Scientist: The target is a DUF47 family protein from Alphaproteobacteria: MIYYGPPLAVETSENAGQLTRRIRNLIGTVALDCDCRQRVNDALQRFMTQEQQRHDRQCLLDARQHRASIAALVDLLGELEDVSWQEGDRSVFAELAHIFDDIARMAALGSAAMQMISHDGAVP

The starting minibinder is: NKTFKERIDEEFAGAEKIVEEIEDPKLRKKVLHPLKRAKAVSPDSEDRKGAAKDIKASLPDDDPIVVKFKAAIFRIFDEIDKAENQ

Here is the predicted structure of the unmutated complex.
């Protein structure tokens, strides 16, 4: 059993599903017996499982970072307790609004990360 | 061997020292707020851009210590941008 062709290229932007399909397509051009084909398929399945778990852990770590950033920005919004609606420098309200916008973006990223993990866990 | 995050944290500590050297309490408060925001948003490219824009708009260039502070923050953001684009 001999694989002919260039080494399998792993690009940093290619997801595990795309790589697995490319490997299966290349192996489909090689005459393998049933045992060899089964061993390749088992290895690809283990790779897919491991990559999914790694992705889920990264999503959780990213969400933890977003939560920490949100907490710091909420603490910074504590300035609302000291700001009067009669504040002469109106630009302070624009700056506070931008902090709310920062929080909103980080919250959306955290939500997306949790939905990715939830979707993976719902797949039997 | 320091991680990238540890090095960035040290650079933000340097910016904090600049703010602590500001004697005028009103100016120090005006500079401290953008510092805290910059630290909090530093992991996110779009939020860094917004923080940098607000620093440029709100902090004048006519005080040498404010100029030093702005330079420190923009250098930190440039380092993060470069690391993300490798």
């Amino acid at each position: 059993m001999i694989y002919y062709g260039p080494p399998l290229a792993v690009e940093t932007s290619e997801n595990a599903g795309q790589l697995t399909r490319r490997i299966r397509n290349l192996i489909g051009t090689v005459a393998l017996d049933c045992d060899c084909r089964q061993r390749v398929n088992d290895a690809l399945q283990r790779f897919m499982t491991q990559e999914q778990q790694r992705h889920d852990r990264q999503c959780l770590l990213d969400a933890r970072q977003h939560r920490a950033s949100i907490a710091a920005l909420v603490d910074l919004l504590g300035e609302l307790e000291d700001v009067s609606w009669q504040e002469g420098d109106r630009s302070v309200f624009a700056e506070l609004a931008h902090i709310f916008d920062d929080i909103a973006r980080m919250a959306a990223l955290g939500s997306a990360a949790m939905q990715m993990i939830s979707h993976d866990g719902a797949v039997p | 061997n320091k991680t990238f995050k540890e090095r960035i944290d040290e650079e933000f500590a340097g910016a904090e020292k600049i703010v602590e050297e500001i004697e005028d309490p009103k100016l120090r408060k005006k500079v401290l707020h953008p510092l805290k925001r910059a630290k909090a948003v530093s992991p996110d490219s779009e939020d860094r851009k917004g923080a940098a824009k607000d620093i440029k708009a709100s902090l004048p260039d006519d005080d040498p210590i404010v100029v030093k502070f702005k330079a420190a923050i923009f250098r930190i953001f440039d380092e993060i941008d470069k690391a993300e684009n490798q």

Colleague: All structures and outcomes here are computed, with no experimental confirmation.

Scientist: Does D to L at position 47 make the binder hold the target more tightly or more loosely?

Colleague: More tightly, by prediction. D47, in the binder's third helix, lies against the target's D102 and R105, putting two negative charges close together. Leucine keeps both contacts and adds the target's M106, so it probably relieves repulsion while gaining hydrophobic packing. This mutant becomes the template for further mutations.

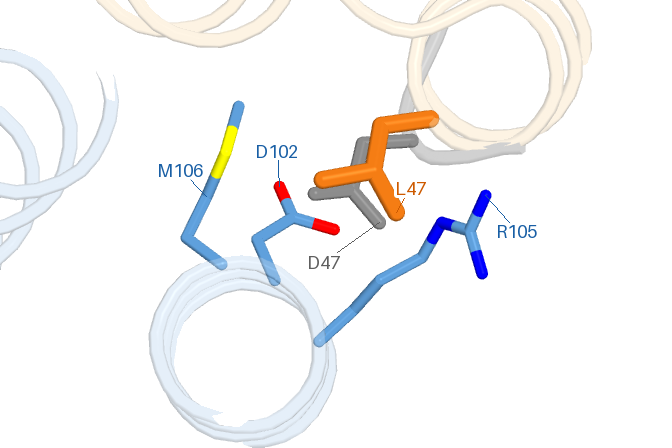
D to L at position 47, with the old side chain gray, the new one orange, and target residues D102, R105 and M106 blue. Only one of the repeated predictions is pictured each time, with dashes for its possible hydrogen bonds; some don't hold up in repeat predictions, and the text doesn't count them.

Scientist: Can I order A to L at position 40 with E to P at position 84 without losing binding?

Colleague: No, predicted binding drops sharply. A40, in the binder's second helix, touches target L73 and makes a backbone hydrogen bond to target S69. Leucine touches target A72 and L73 but loses that bond, and binder V41 leaves L73. Proline, in the fourth helix, gives up contact with target G5. Crowding or helix distortion could be responsible.

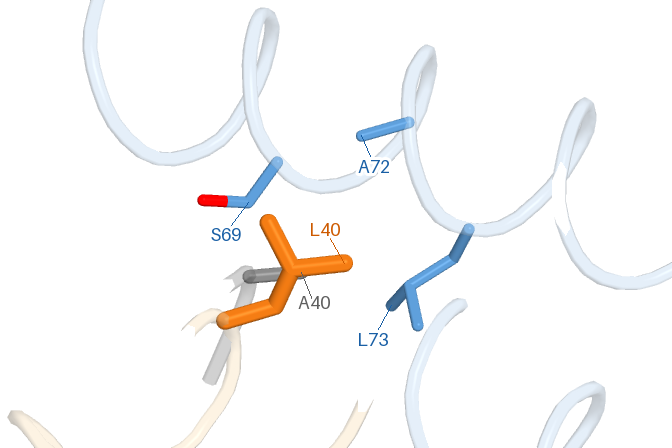
A to L at position 40, with target S69, A72 and L73.

Scientist: Would T to S at position 3 count as affinity maturation?

Colleague: No, predicted affinity stays flat. Neither side chain makes steady contact with the target from this loop, and the template keeps threonine.

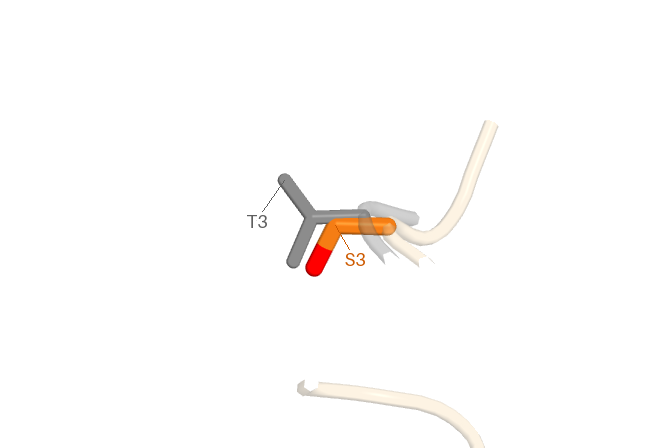
T to S at position 3, with no target residue close enough to draw.

Scientist: Say whether V to F at position 41 raises binding.

Colleague: It doesn't; it greatly lowers predicted binding. The binder's V41 fits against target L73 and D102, whereas the mutant cannot be placed reliably. The aromatic ring may be too large for that space.

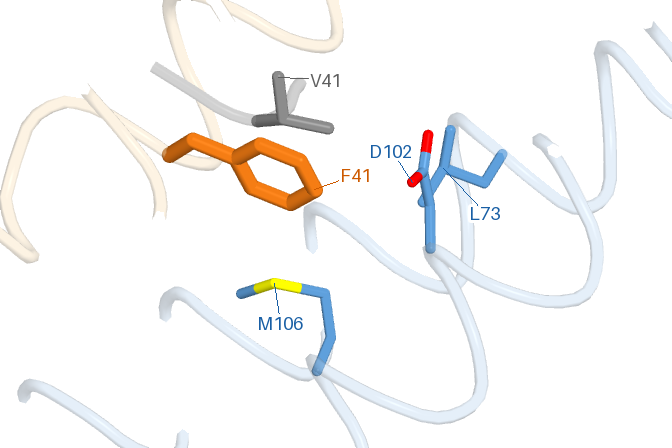
V to F at position 41, with target L73, D102 and M106.

Scientist: Is binding impaired by E to R at position 84?

Colleague: No, it's predicted to be preserved. Glutamate rests on target G5, while arginine only brushes the target's N-terminal stretch, including Y3, Y4 and G5. Charge seems to matter little here, and E84 stays in the template.

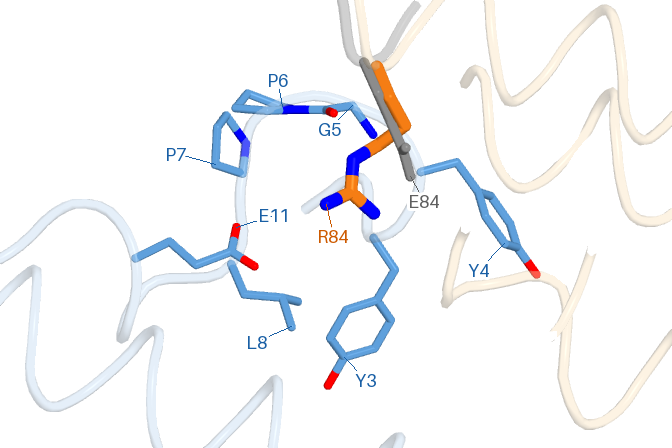
E to R at position 84, with target Y3 through L8 and E11.

Scientist: Is binding tighter or looser with R to P at position 37?

Colleague: Much looser, in the prediction. The binder's R37 forms a salt bridge with target D102, and the mutant has no dependable bound arrangement. Proline removes the positive charge and lacks the backbone hydrogen that a helix uses for bonding; either could explain the loss.

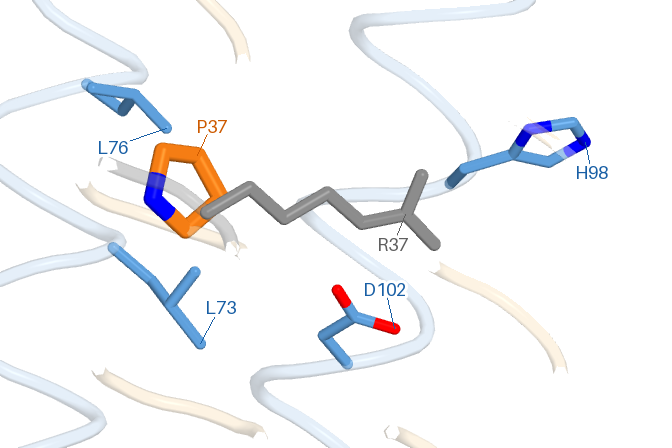
R to P at position 37, laid onto the template's pose, with target L73, L76, H98 and D102.

Scientist: Can I combine K to R at position 36 with R to E at position 37 and keep binding?

Colleague: No, binding is expected to fall steeply. In the template, K36 lies on target L76 and R37 pairs with target D102; the mutant's placement is uncertain. I suspect repulsion between the new glutamate and D102, though this mutant doesn't separate the two mutations.

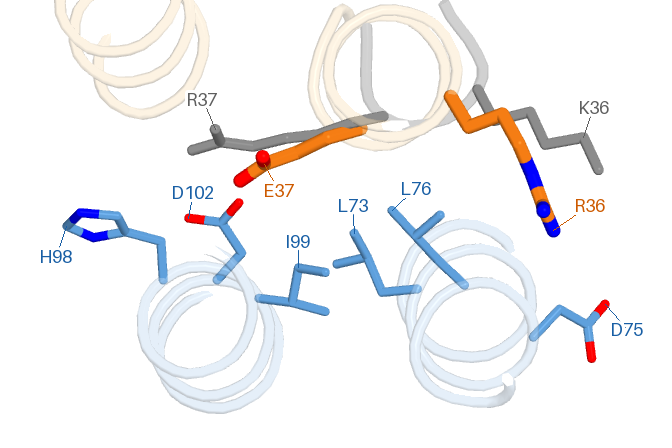
K to R at position 36 and R to E at position 37, with target D75, L76 and D102.

Scientist: Does D to K at position 54 mature affinity?

Colleague: No, it badly erodes predicted affinity. D54, in the binder's third helix, rests against target H98 and hydrogen-bonds to it. Lysine touches target E95 instead. Reaching an acidic neighbor apparently cannot replace a short hydrogen-bond acceptor beside the histidine.

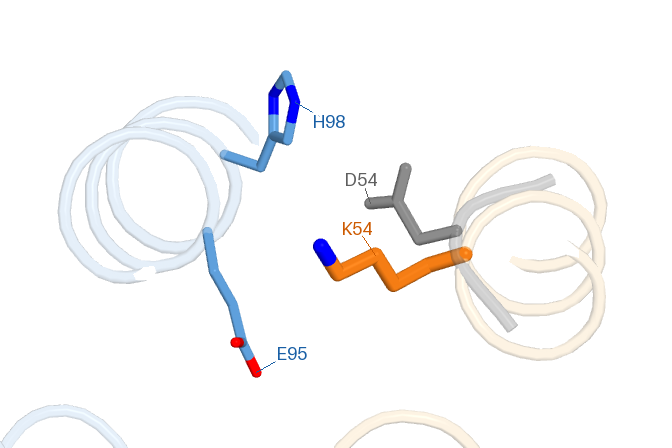
D to K at position 54, with target E95 and H98.

Scientist: Tell me whether L to K at position 47 raises binding.

Colleague: It doesn't; computed binding is far lower. Leucine sits against target D102, R105 and M106, while the lysine mutant finds no convincing placement. Lysine might complement D102, but it also brings positive charge toward R105. With aspartate trailing leucine too, this spot appears to prefer a nonpolar side chain.

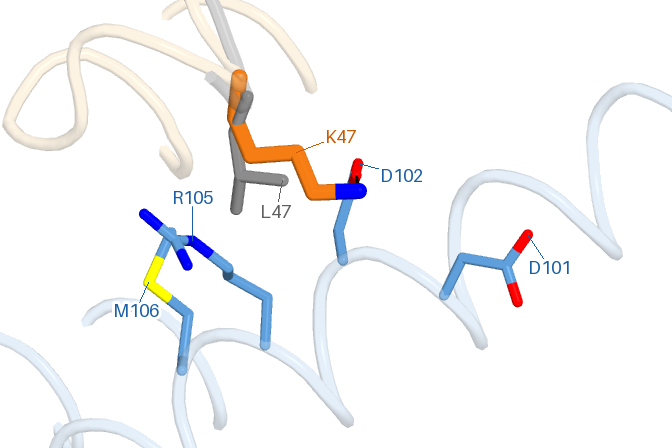
L to K at position 47, with target D101, D102, R105 and M106.

Scientist: Does A to M at position 40 impair binding?

Colleague: Yes, severely, by prediction. Alanine nestles against target S69 and L73, but with methionine the binder's position is unresolved. Even a flexible side chain may be too big where the backbone approaches so closely.

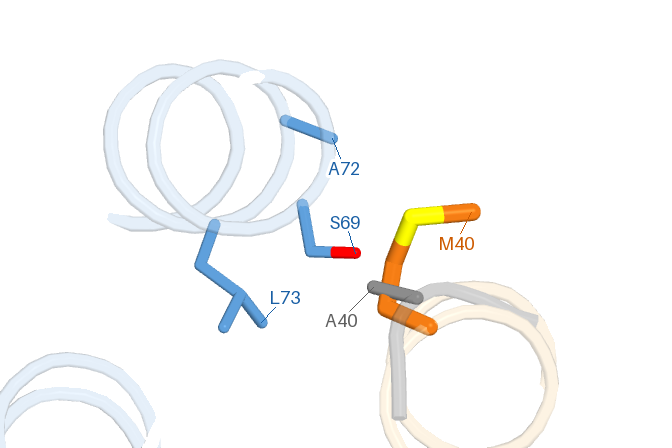
A to M at position 40, with target S69, A72 and L73.

Scientist: Does K to F at position 5 tighten or loosen binding?

Colleague: Neither; it's modelled to bind about as well. This first-helix position trades target M1 and I2 for Y4 and G5. Meanwhile binder F4 and I80 lose target Y4, and binder E84 loses G5. The gains and losses may cancel, and the template keeps lysine.

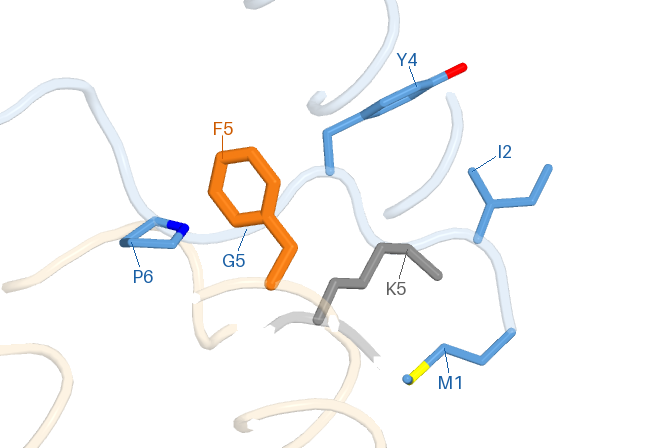
K to F at position 5, with target M1, I2, Y4 and G5.

Scientist: Can I order P to N at position 43 with P to G at position 60 without sacrificing binding?

Colleague: Yes, binding is expected to hold steady. Both are in binder loops. Position 43 switches from target Q65 to I2, and position 60 has no lasting contact either way. Neither proline seems essential, but the template retains both.

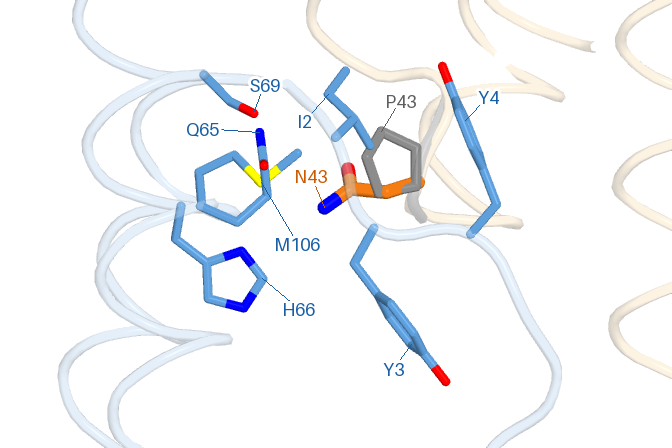
P to N at position 43, with target residues including I2 and Q65.

Scientist: Would G to R at position 50 be affinity-maturing?

Colleague: Yes, it improves predicted affinity. Glycine makes no steady contact, whereas arginine grazes target D101, D102 and R105, and binder H33 gains target I99. Such light contacts don't fully explain the gain. Positive charge near the aspartates may help, as may replacing glycine within the third helix. R50 joins L47 in the template.

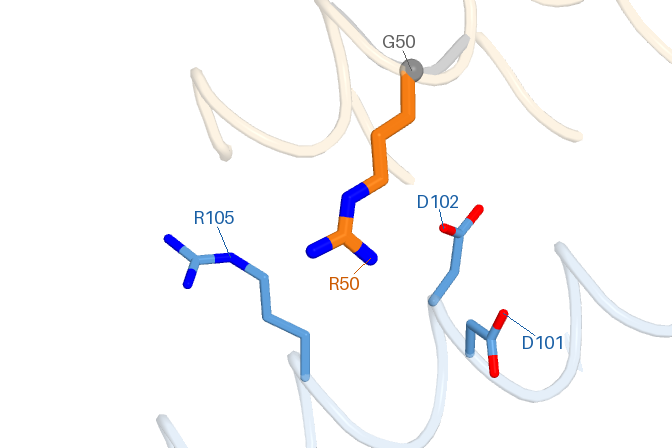
G to R at position 50, with target D101, D102 and R105.

Scientist: Say whether E to V at position 84 raises binding.

Colleague: It doesn't; computed binding is flat. Valine gives up glutamate's contact with target G5, suggesting that this contact contributes little. The template is unchanged.

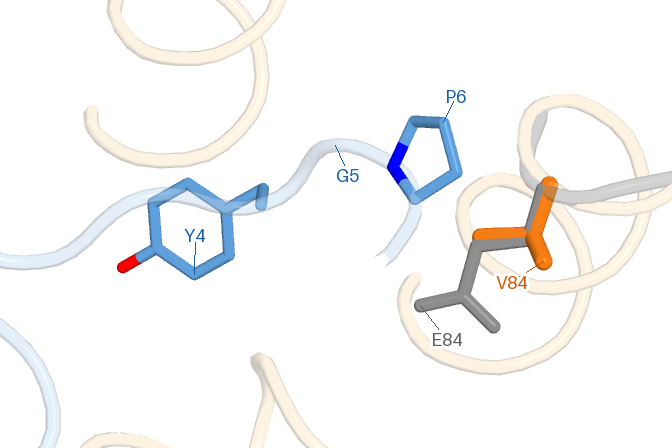
E to V at position 84, with target Y4, G5 and P6.

Scientist: Is binding impaired by L to I at position 47 with I to R at position 80?

Colleague: Yes, it's predicted to weaken. Binder I47 still touches target D102, R105 and M106, but position 80 lets go of target Y4. The binder shifts: its H33 and R37 form bonds to target E95, while its K5, H33 and V41 lose target I2, I99 and L73, respectively. Either the altered branching or the lost tyrosine contact could be the cause.

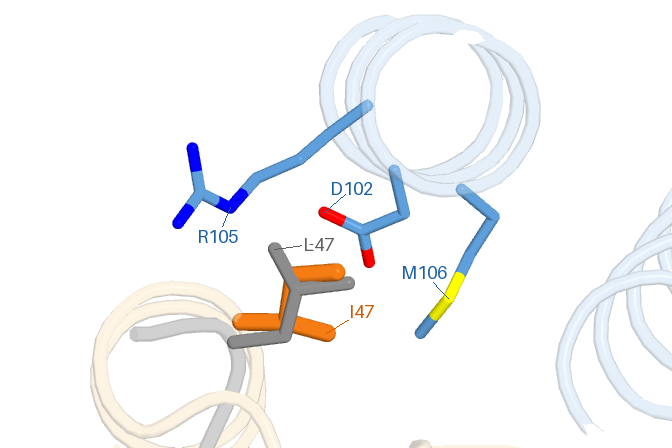
L to I at position 47, with target D102, R105 and M106.

Scientist: With K to M at position 36, is binding tighter or looser than the template's?

Colleague: Far looser, as modelled. Methionine still lies on target L76, but binder H33 loses its hydrogen bond to target E79. Binder R50 gains a salt bridge to target D102 and binder D54 settles against target H98, without making up the difference. Positive charge probably matters here, since the target's acidic D75 and E79 flank L76.

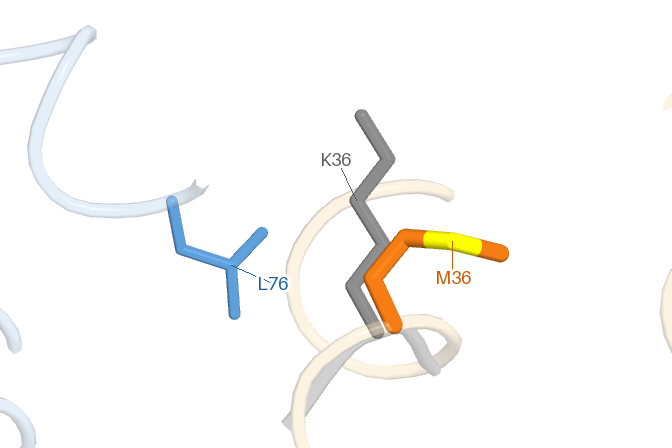
K to M at position 36, with target L76.

Scientist: Can I use A to K at position 40 without losing binding?

Colleague: No, predicted binding drops. Lysine touches target A72 and forms a salt bridge with D75, but gives up alanine's contacts with S69 and L73. Although binder K36 gains a bridge to target E79, binder V41 comes off target L73 and D102. The new charge pairs may soften the cost of a larger side chain, yet alanine stays.

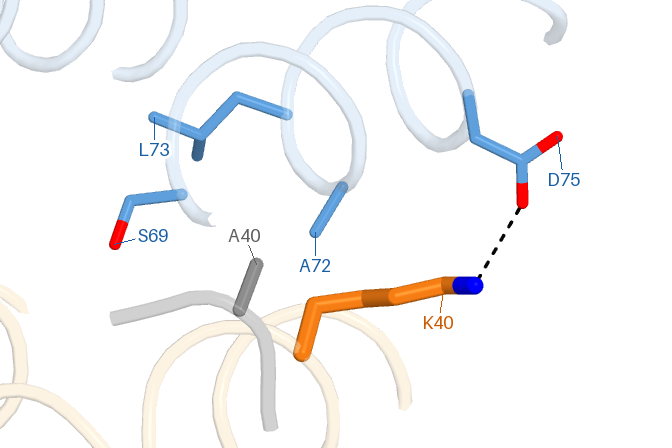
A to K at position 40, with target S69, A72, L73 and D75.

Scientist: Do H to R at position 33 and K to R at position 36 together mature affinity?

Colleague: Yes, computed affinity rises. Binder H33 touches target L76 and I99 and hydrogen-bonds to E79; arginine keeps L76, leaves I99, and makes salt bridges to E79 and E95. Binder R36 stays on target L76 and adds a bridge to D75, while binder D54 gains packing against target H98. Arginine seems suited to lying across the leucine while reaching the acids around it. Neither mutation can be credited alone, and both enter the template.

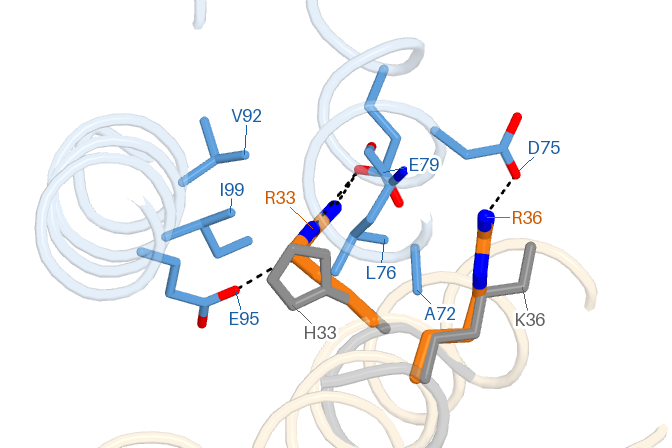
H to R at position 33 and K to R at position 36, with target D75, L76, E79, E95 and I99.

Scientist: Tell me whether R to V at position 50 with D to P at position 54 raises binding.

Colleague: It doesn't; predicted binding falls a long way. Valine loses arginine's light contacts around target D102, and proline loses the hydrogen bond to target H98. The binder shifts, its F4 and K5 leaving target Y4. Proline may also distort the third helix, but each mutation's share is unknown.

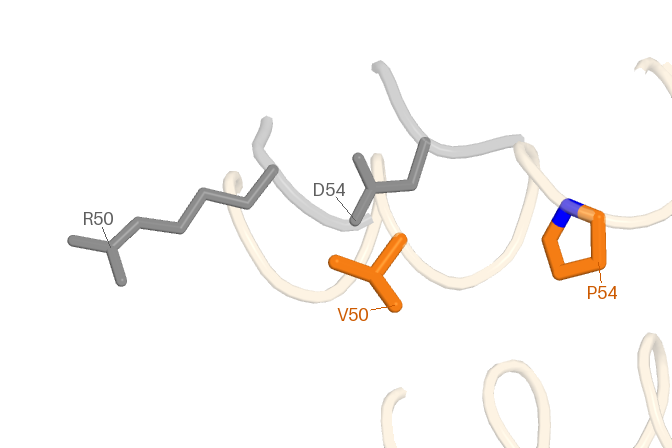
R to V at position 50 and D to P at position 54, with the old binder laid onto the new pose and no target residue close enough to draw.

Scientist: Which design is best overall?

Colleague: The template carrying H to R at position 33, K to R at position 36, D to L at position 47 and G to R at position 50. It is predicted to bind far better than the start, with a confidently modelled interface: NKTFKERIDEEFAGAEKIVEEIEDPKLRKKVLRPLRRAKAVSPDSELRKRAAKDIKASLPDDDPIVVKFKAAIFRIFDEIDKAENQ

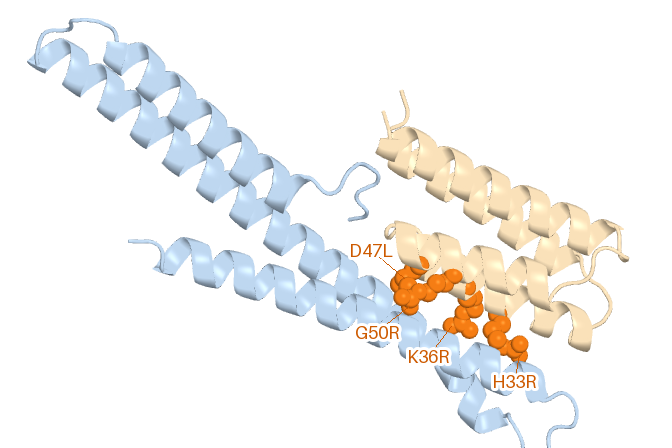
The final complex, with the target pale blue, the binder pale orange, and side chains that differ from the start as orange spheres.

Scientist: What does this target want from a binder?

Colleague: The predictions favor an interface carried by the binder's second and third helices. Long, positive side chains at positions 33, 36 and 37 meet the target's D75, E79, E95 and D102. Compact A40 and V41 fit against target L73, leucine at 47 reaches target M106, and aspartate at 54 hydrogen-bonds to target H98. Arginine is preferred to glycine at 50, for less certain reasons.

Binder positions 3, 5, 43, 60 and 84 tolerate at least some change. The predictions argue against bulk at 40 or 41, charge at 47, losing the positive charge at 36 or 37, reversing the charge at 54, and proline within the two contacting helices.